The target was YosT, an SPbeta prophage-derived putative transcriptional regulator from Bacillus subtilis.

Target sequence: MKITIEELPELRIAYFRNVGEYGGKQNKELMESFKKWAQLNGVFHNSVILGIPQDDPSITPKEECRYDVGVVLNEDFNVLQPAQVGKLPGGKYAVFLLDHTKEAVSEFWGNIFSEIEKNSLTMRGEPIIERYTSQMIDNHLCEVLVPIQ

Starting nanobody, numbered sequentially: EVQLVESGGGLVQPGGSLTLSCAASGFTIDAFSAAWYRQAPGKKRELVAGISSDGRTRYMDSVKGRFTISRDNAKNSVYLQMNSLRAEDTAVYYCATIVWGAFAWYEEPTKSELWGQGTLVTVSS

Backbone model:
Amino acid sequence: MKITIEELPELRIAYFRNVGEYGGKQNKELMESFKKWAQLNGVFHNSVILGIPQDDPSITPKEECRYDVGVVLNEDFNVLQPAQVGKLPGGKYAVFLLDHTKEAVSEFWGNIFSEIEKNSLTMRGEPIIERYTSQMIDNHLCEVLVPIQ
Amino acid sequence: EVQLVESGGGLVQPGGSLTLSCAASGFTIDAFSAAWYRQAPGKKRELVAGISSDGRTRYMDSVKGRFTISRDNAKNSVYLQMNSLRAEDTAVYYCATIVWGAFAWYEEPTKSELWGQGTLVTVSS
């Protein structure tokens, strides 16, 4: 798979949160609700959207896992209800560009251990993040950010 | 090639102890979550204990206080110390490493798991 290496600064985000098992219908509904909110508040166009599974399911019961969908803010944005403000710590990431299809996403997850080994990467113990722009969504693309050392 | 290899299973009497080992090769286990699962014949595989990369742990209720999961990053290994064993602990025990994420646009599971081949634990008098 094609990868690039990025160093991200600490990011300030406005986000919605779901609590419950990852990857269910509720996560899809959260993203759709967030997209509407972002469009209504004028922060969707040219924005960077992140999907962040905050909790490790091997040590957090599935009913307690937090999934955040957020938009990257500049320092001037006034955050409106019901969105909350949070931060994503900065750091180095291996960035995978994917077709935004079920098949490409499934292939990524099936190959991740092999890709980490092949590229001599060392992961940090932090979440793997989805990243989009509105333009990526329109072009059926997404990015997956693997935290690395 | 990447793999996990379990060892340490065997026959033990009720009340006894065993230590299971899980050795990783082809990758460094340090940054990954790891877990022990078990599967009794005819039953679904169930999570026994998990450990995060930073050492936080979780246990199923029936093994709390009896089992301890640990990691030794210098040996590229994860362990399960099993004490006060009971007949219901009889199962094949599997080691797994877990990478998680979520794609909010899809309803599919958003994790990947690398599994060992398992080691049998039999608790019998």
């Amino acid at each position: 798979m094609k990868i690039t290496i990025e160093e991200l600064p600490e990011l300030r985000i406005a986000y919605f949160r779901n609590v419950g098992e990852y990857g269910g219908k509720q996560n899809k509904e959260l993203m759709e609700s967030f997209k509407k909110w972002a469009q209504l508040n004028g922060v969707f166009h040219n924005s960077v959207i992140l999907g962040i599974p905050q909790d490790d399911p091997s040590i957090t019961p599935k009913e307690e896992c937090r999934y955040d969908v957020g938009v990257v803010l500049n320092e001037d944005f006034n955050v409106l209800q019901p969105a909350q403000v949070g931060k994503l710590p900065g750091g180095k990431y291996a960035v995978f560009l994917l077709d935004h299809t079920k098949e490409a996403v499934s292939e990524f997850w099936g190959n991740i251990f092999s890709e980490i080994e092949k590229n001599s990467l060392t992961m940090r113990g932090e979440p793997i993040i989805e990243r989009y722009t509105s333009q990526m969504i329109d072009n059926h693309l997404c990015e997956v950010l693997v935290p690395i050392q | 090639e990447v793999q996990l290899v379990e060892s340490g299973g065997g026959l033990v009497q009720p009340g006894g102890s065993l230590t299971l080992s899980c050795a990783a090769s082809g990758f460094t286990i340090d940054a990954f979550s790891a877990a022990w699962y078990r599967q009794a014949p005819g039953k679904k595989r169930e999570l026994v204990a998990g450990i995060s990369s930073d050492g936080r742990t979780r246990y199923m209720d029936s093994v709390k206080g009896r089992f301890t999961i640990s990691r030794d990053n210098a040996k590229n290994s994860v362990y399960l110390q099993m004490n006060s064993l009971r007949a219901e602990d009889t199962a094949v025990y599997y080691c797994a490493t877990i990478v998680w994420g979520a794609f909010a646009w899809y309803e599919e599971p958003t994790k990947s798991e690398l599994w060992g081949q398992g080691t049998l634990v039999t608790v019998s008098s």

All structures here were modelled, so every effect on binding is a prediction, not a measurement.

## Candidate 1: R56L, E107N, E113W

In the starting binder, R56 in CDR2 lay against target I59. In CDR3, E107 rested on target G24 and K25, and E113 grazed target F113. With R56L, E107N and E113W together, predicted affinity fell.

L56 scarcely reached target I59, N107 moved to target G23 and G24, and W113 remained marginal despite its size. Weaker contact with target I59 or the loss of an acid near target K25 may have mattered, but the swaps were not separated.

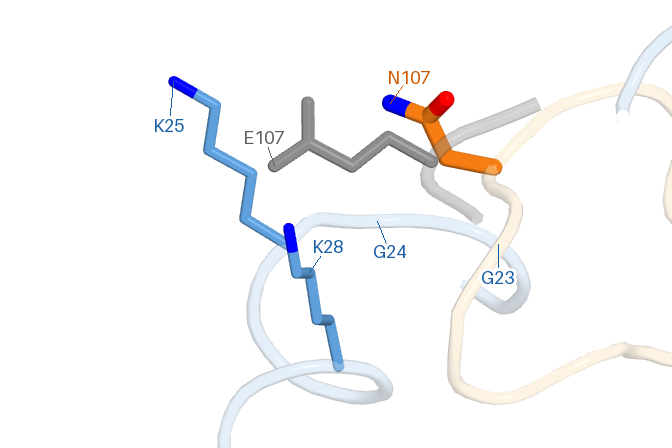
E107N beside target G23, G24, K25 and K28, with the old side chain gray, the new one orange and target residues blue. Here and below, any dashes link polar atoms that lie close in one sampled model; the text counts only contacts that most of the models share.

## Candidate 2: W100R, A104T, Y106H

Three CDR3 swaps came together: W100R, A104T and Y106H. W100 had hydrogen-bonded to the backbone of target P53 and D55, A104 had made backbone hydrogen bonds to target K28 and E130, and Y106 had bonded to the target backbone from H100 to K102. The calculation disfavored this candidate.

R100 bonded to target G125 and I128 instead, T104 touched only target G23, and H106 kept its bond to target K102 alone. The cost may have been spread across this rearranged network.

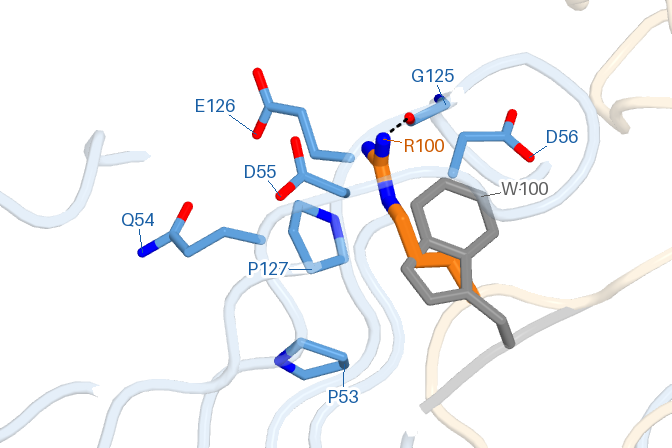
W100R among target P53, D55, D56, G125 and P127.

## Candidate 3: E107S

E107S alone shortened the CDR3 glutamate that rested on target G24 and K25. It probably came out behind the starting design in the prediction and was not kept.

S107 only brushed target G23 and G24. A longer, acidic side chain may better suit this lysine-bearing stretch.

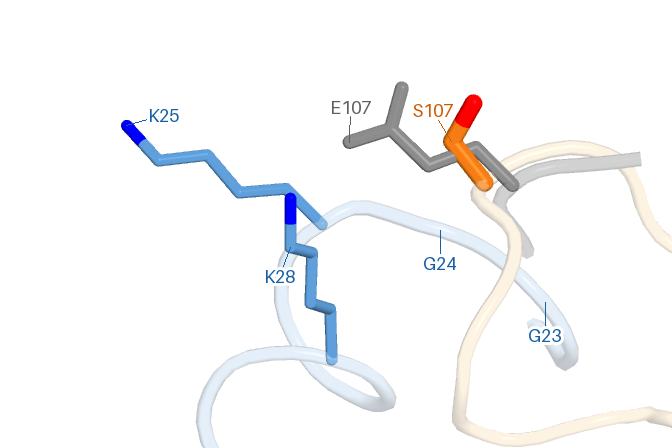
E107S near target G23, G24, K25 and K28.

## Candidate 4: S112W

S112 in CDR3 touched target W109 and F113 and hydrogen-bonded to the backbone of the former. S112W left predicted affinity about the same, so the starting design remained the best design so far.

W112 preserved those contacts and reached target I112, while binder V99 lost target W109 and binder T97 lost target F113. The gains and losses may have cancelled.

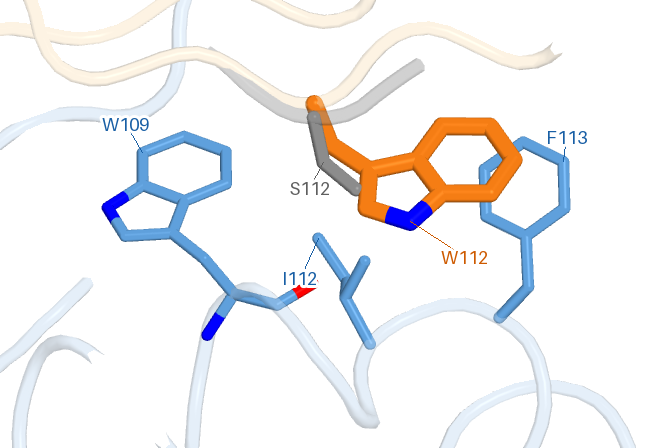
S112W against target W109, I112 and F113.

## Candidate 5: A31G

A31G removed the methyl group from a CDR1 residue that sat against target M123 and R124. Predicted affinity rose, making this the best design so far.

G31 only skimmed target M123, R124 and G125, and binder V2 gained contact with target S114. These contacts do not readily explain the gain, although glycine may have let the backbone settle more comfortably.

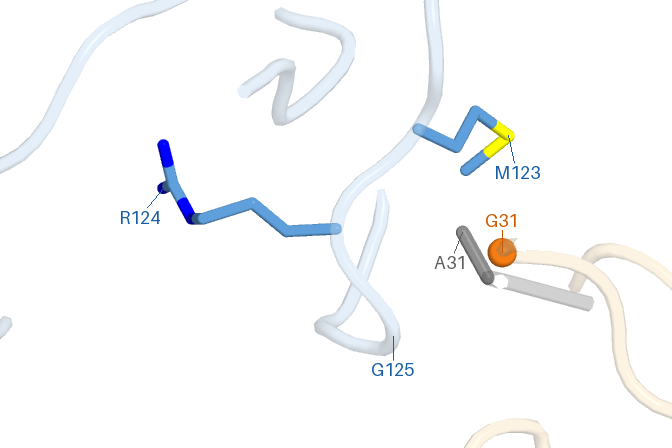
A31G beside target M123, R124 and G125.

## Candidate 6: L114M

With G31 in place, L114M replaced a CDR3 leucine that leaned on target F113. The candidate came out behind in the prediction.

M114 still touched that ring, but binder F27 lost it and binder T28 lost a backbone hydrogen bond to target E117. Branched leucine may have supported this patch better than flexible methionine.

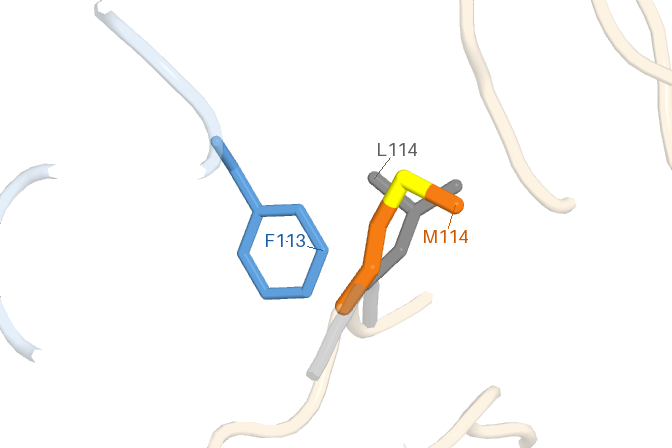
L114M at target F113, with the old binder overlaid on the new pose.

## Candidate 7: T110Y

T110 in CDR3 made only glancing contact with target W109, and T110Y put an aromatic ring there. The swap was disfavored by the calculation.

Y110 lay against target V105, S106 and W109, yet binder F27 and T28 lost their respective contacts with target F113 and E117. Fitting the ring may have cost more elsewhere than it gained locally.

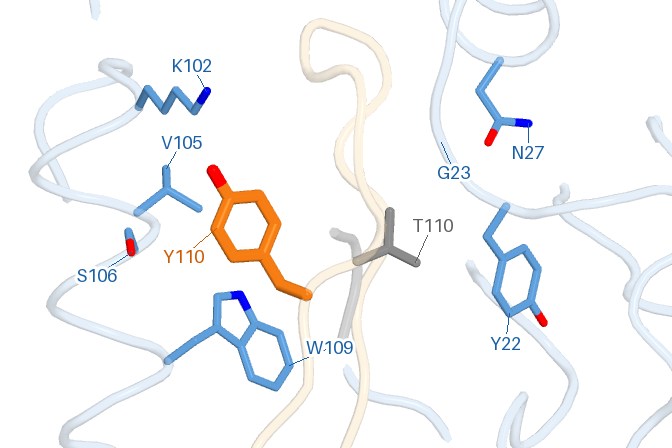
T110Y with nearby target residues, including V105, S106 and W109.

## Candidate 8: Y106L

In the best design so far, Y106 in CDR3 only brushed target G24, T101 and K102. Y106L came out ahead in the prediction and was carried forward with A31G.

L106 nestled against target H100, T101 and V105. Nearby, binder W105 gained a hydrogen bond to target E32, and binder E107 reached target K28. The smaller hydrophobic side chain plausibly fitted better and helped its neighbors settle.

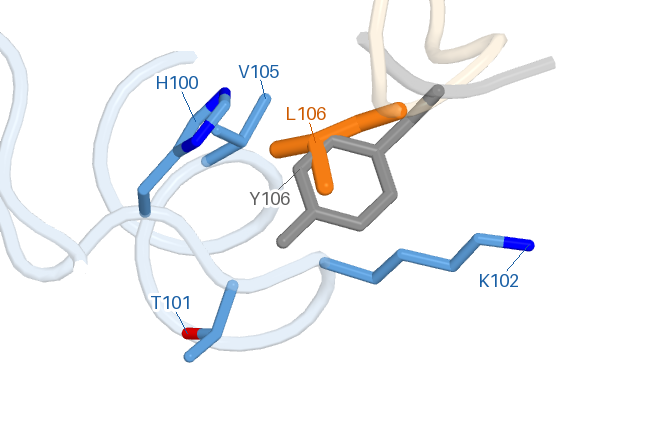
Y106L beside target H100, T101, K102 and V105.

## Candidate 9: F27H, F103Y, K111W

F27 in CDR1 touched target E117. In CDR3, F103 sat among target L98, V105, F108, W109 and V144, and K111 grazed target W109. Combining F27H, F103Y and K111W made little difference to predicted affinity, and none was kept.

The pose shifted, with H27 meeting target F113 and W111 meeting target P57. Y103 hydrogen-bonded to target W109 but lost target L98, F108 and V144. The new contacts may have merely offset the lost hydrophobic ones.

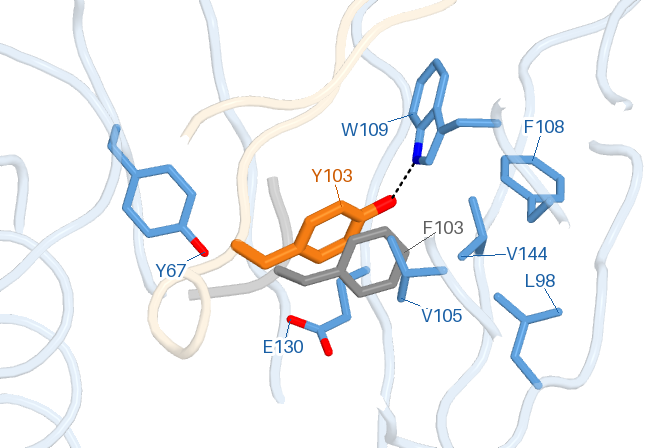
F103Y among target L98, V105, F108, W109, E130 and V144.

## Candidate 10: F27K, A102M, F103W

This candidate combined F27K, beside target E117, with A102M and F103W in CDR3. A102 had touched target Y67, and F103 had occupied the hydrophobic pocket around target V105. The prediction put it about level with the best design so far, which stayed unchanged.

K27 met target F113, and M102 extended to target Y22, G23 and N27. W103 left target L98, F108 and W109 while reaching target E130, Y132, C142 and E143. The extra bulk seemed tolerated, without a net benefit.

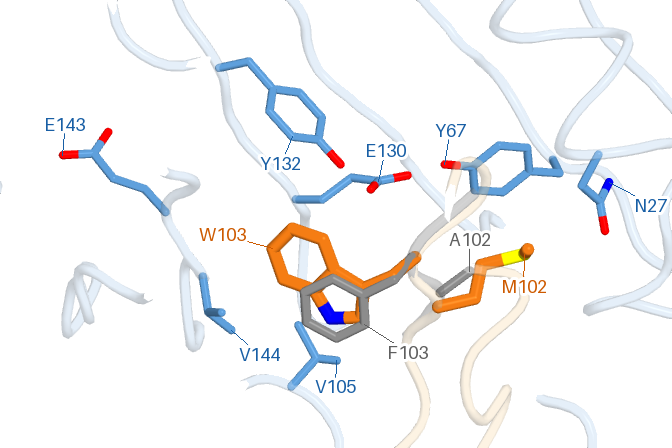
F103W and A102M with target N27, Y67, V105, E130, Y132 and V144.

## Candidate 11: D30S

D30 in CDR1 lay just within reach of target T122, M123 and Q149. Predicted affinity held roughly steady with D30S, and the candidate was not adopted.

S30 made no consistent target contact, suggesting that this side chain contributed little.

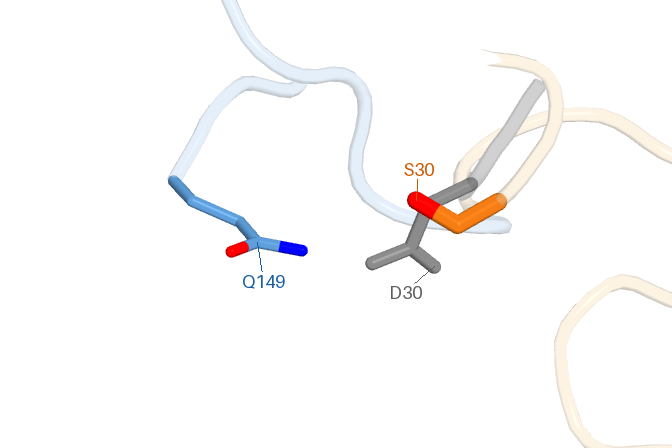
D30S near target Q149.

## Candidate 12: E107W, S112L, L114V

E107W, S112L and L114V all altered CDR3. E107 by now formed a salt bridge with target K28, S112 bonded to the backbone of target W109, and L114 touched target F113. Predicted affinity fell.

W107 lay along target G24, K25 and K28 with no salt bridge. L112 touched target W109 and F113 without the hydrogen bond, and V114 stayed on target F113. Losing the acid is a plausible cause, consistent with the other swaps at binder position 107, though it was not isolated here.

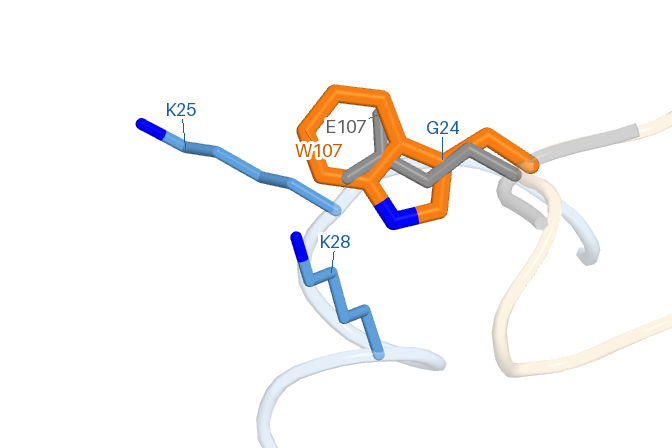
E107W beside target G24, K25 and K28.

## Candidate 13: R58I

R58 in CDR2 stretched along target I59, T60 and P61. The calculation disfavored R58I.

I58 reached only target I59, and the pose shifted, with binder S52 and R56 both losing that residue. Arginine's length may have helped hold CDR2 against this target loop.

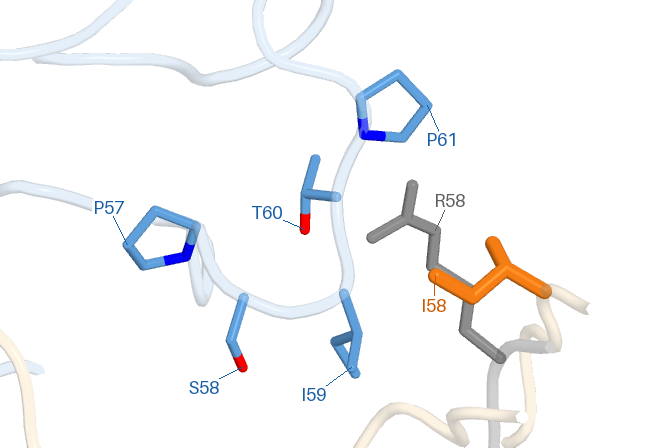
R58I along the target loop from P57 to P61.

## Candidate 14: D30S, W105E, S112I

D30S returned at the edge of the interface, joined by W105E and S112I in CDR3. W105 had touched target M31, H100, Y132 and I137 and hydrogen-bonded to target E32, while S112 had bonded to the backbone of target W109. The calculation favored the combination, which became the best design so far.

E105 retained target M31 and H100 and formed a salt bridge with target K35. I112 rested on target W109 without the hydrogen bond, and S30 grazed target T122. Because D30S alone had been neutral, the new charge pair is an appealing explanation, but its effect could not be separated from that of S112I.

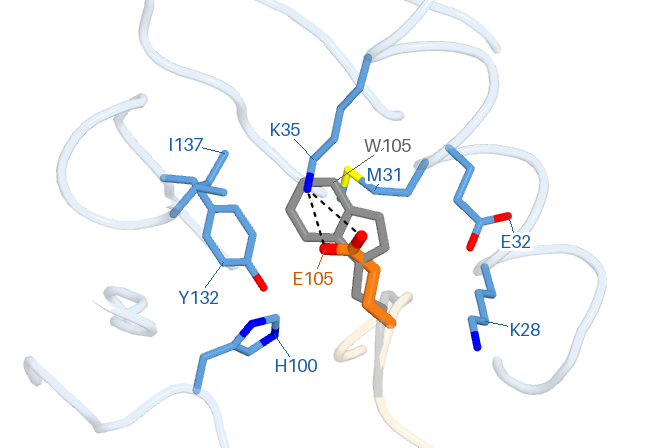
W105E among target M31, E32, K35, H100, Y132 and I137.

## Candidate 15: W100Y

W100 in CDR3 lay among target P53, D55, D56, P57, E126 and P127, with hydrogen bonds to the backbone of target P53, D55 and I128. W100Y came out behind in the prediction.

Y100 preserved most of the packing but none of those bonds. Tryptophan's larger ring and its hydrogen-bonding geometry probably suited the space between these target loops better.

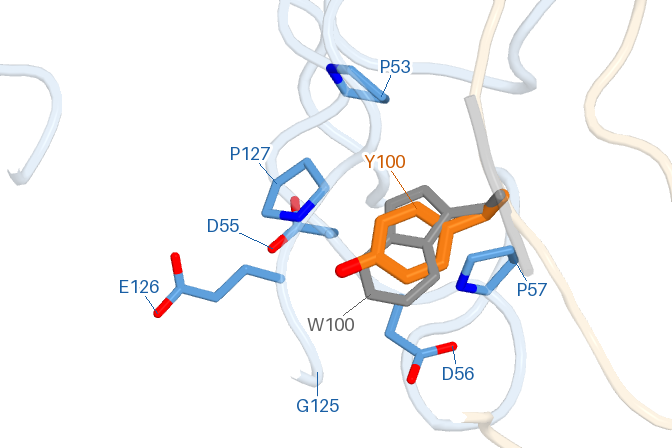
W100Y among target P53, D55, D56, P57, E126 and P127.

## The final design

Candidate 14 was the best overall, carrying D30S, A31G, W105E, Y106L and S112I. It came out far ahead of the starting design in the prediction, with a confidently modelled interface.

Final sequence: EVQLVESGGGLVQPGGSLTLSCAASGFTISGFSAAWYRQAPGKKRELVAGISSDGRTRYMDSVKGRFTISRDNAKNSVYLQMNSLRAEDTAVYYCATIVWGAFAELEEPTKIELWGQGTLVTVSS

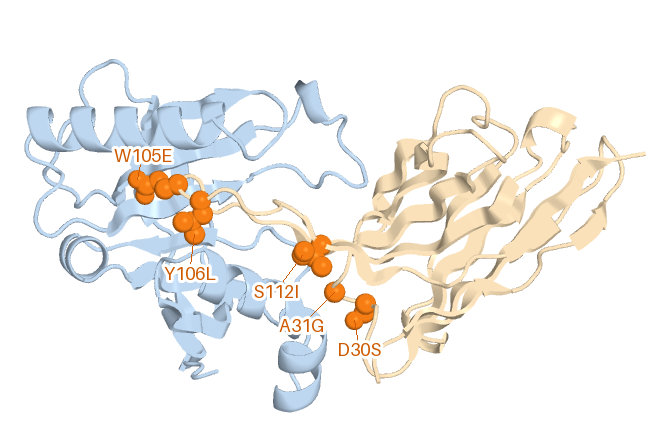
The final complex, with the target pale blue, the binder pale orange and side chains that differ from the start as orange spheres.

## What the predictions favored for YosT

CDR3 carried most of the modelled interface. The predictions favored tryptophan at binder position 100, between the target loops bearing D55 and P127, and leucine at binder positions 106 and 114, against target V105 and F113 respectively. Binder F103 occupied a hydrophobic pocket, where larger aromatics, tried only in combinations, brought no gain.

Acids appeared to suit the lysine-rich stretch of the target from K25 to K35. Binder E105 paired with target K35 in the best design, and no candidate lacking binder E107 was favored, although that residue was not among the final contacts. Outside CDR3, the calculation preferred glycine at binder position 31 and a long arginine at 58. Binder positions 30 and 112 were more permissive.

The predictions argued against replacing binder W100, shortening R58, neutralizing E107 or placing tyrosine at 110. Added bulk often made new local contacts without raising predicted affinity, while contacts elsewhere were lost.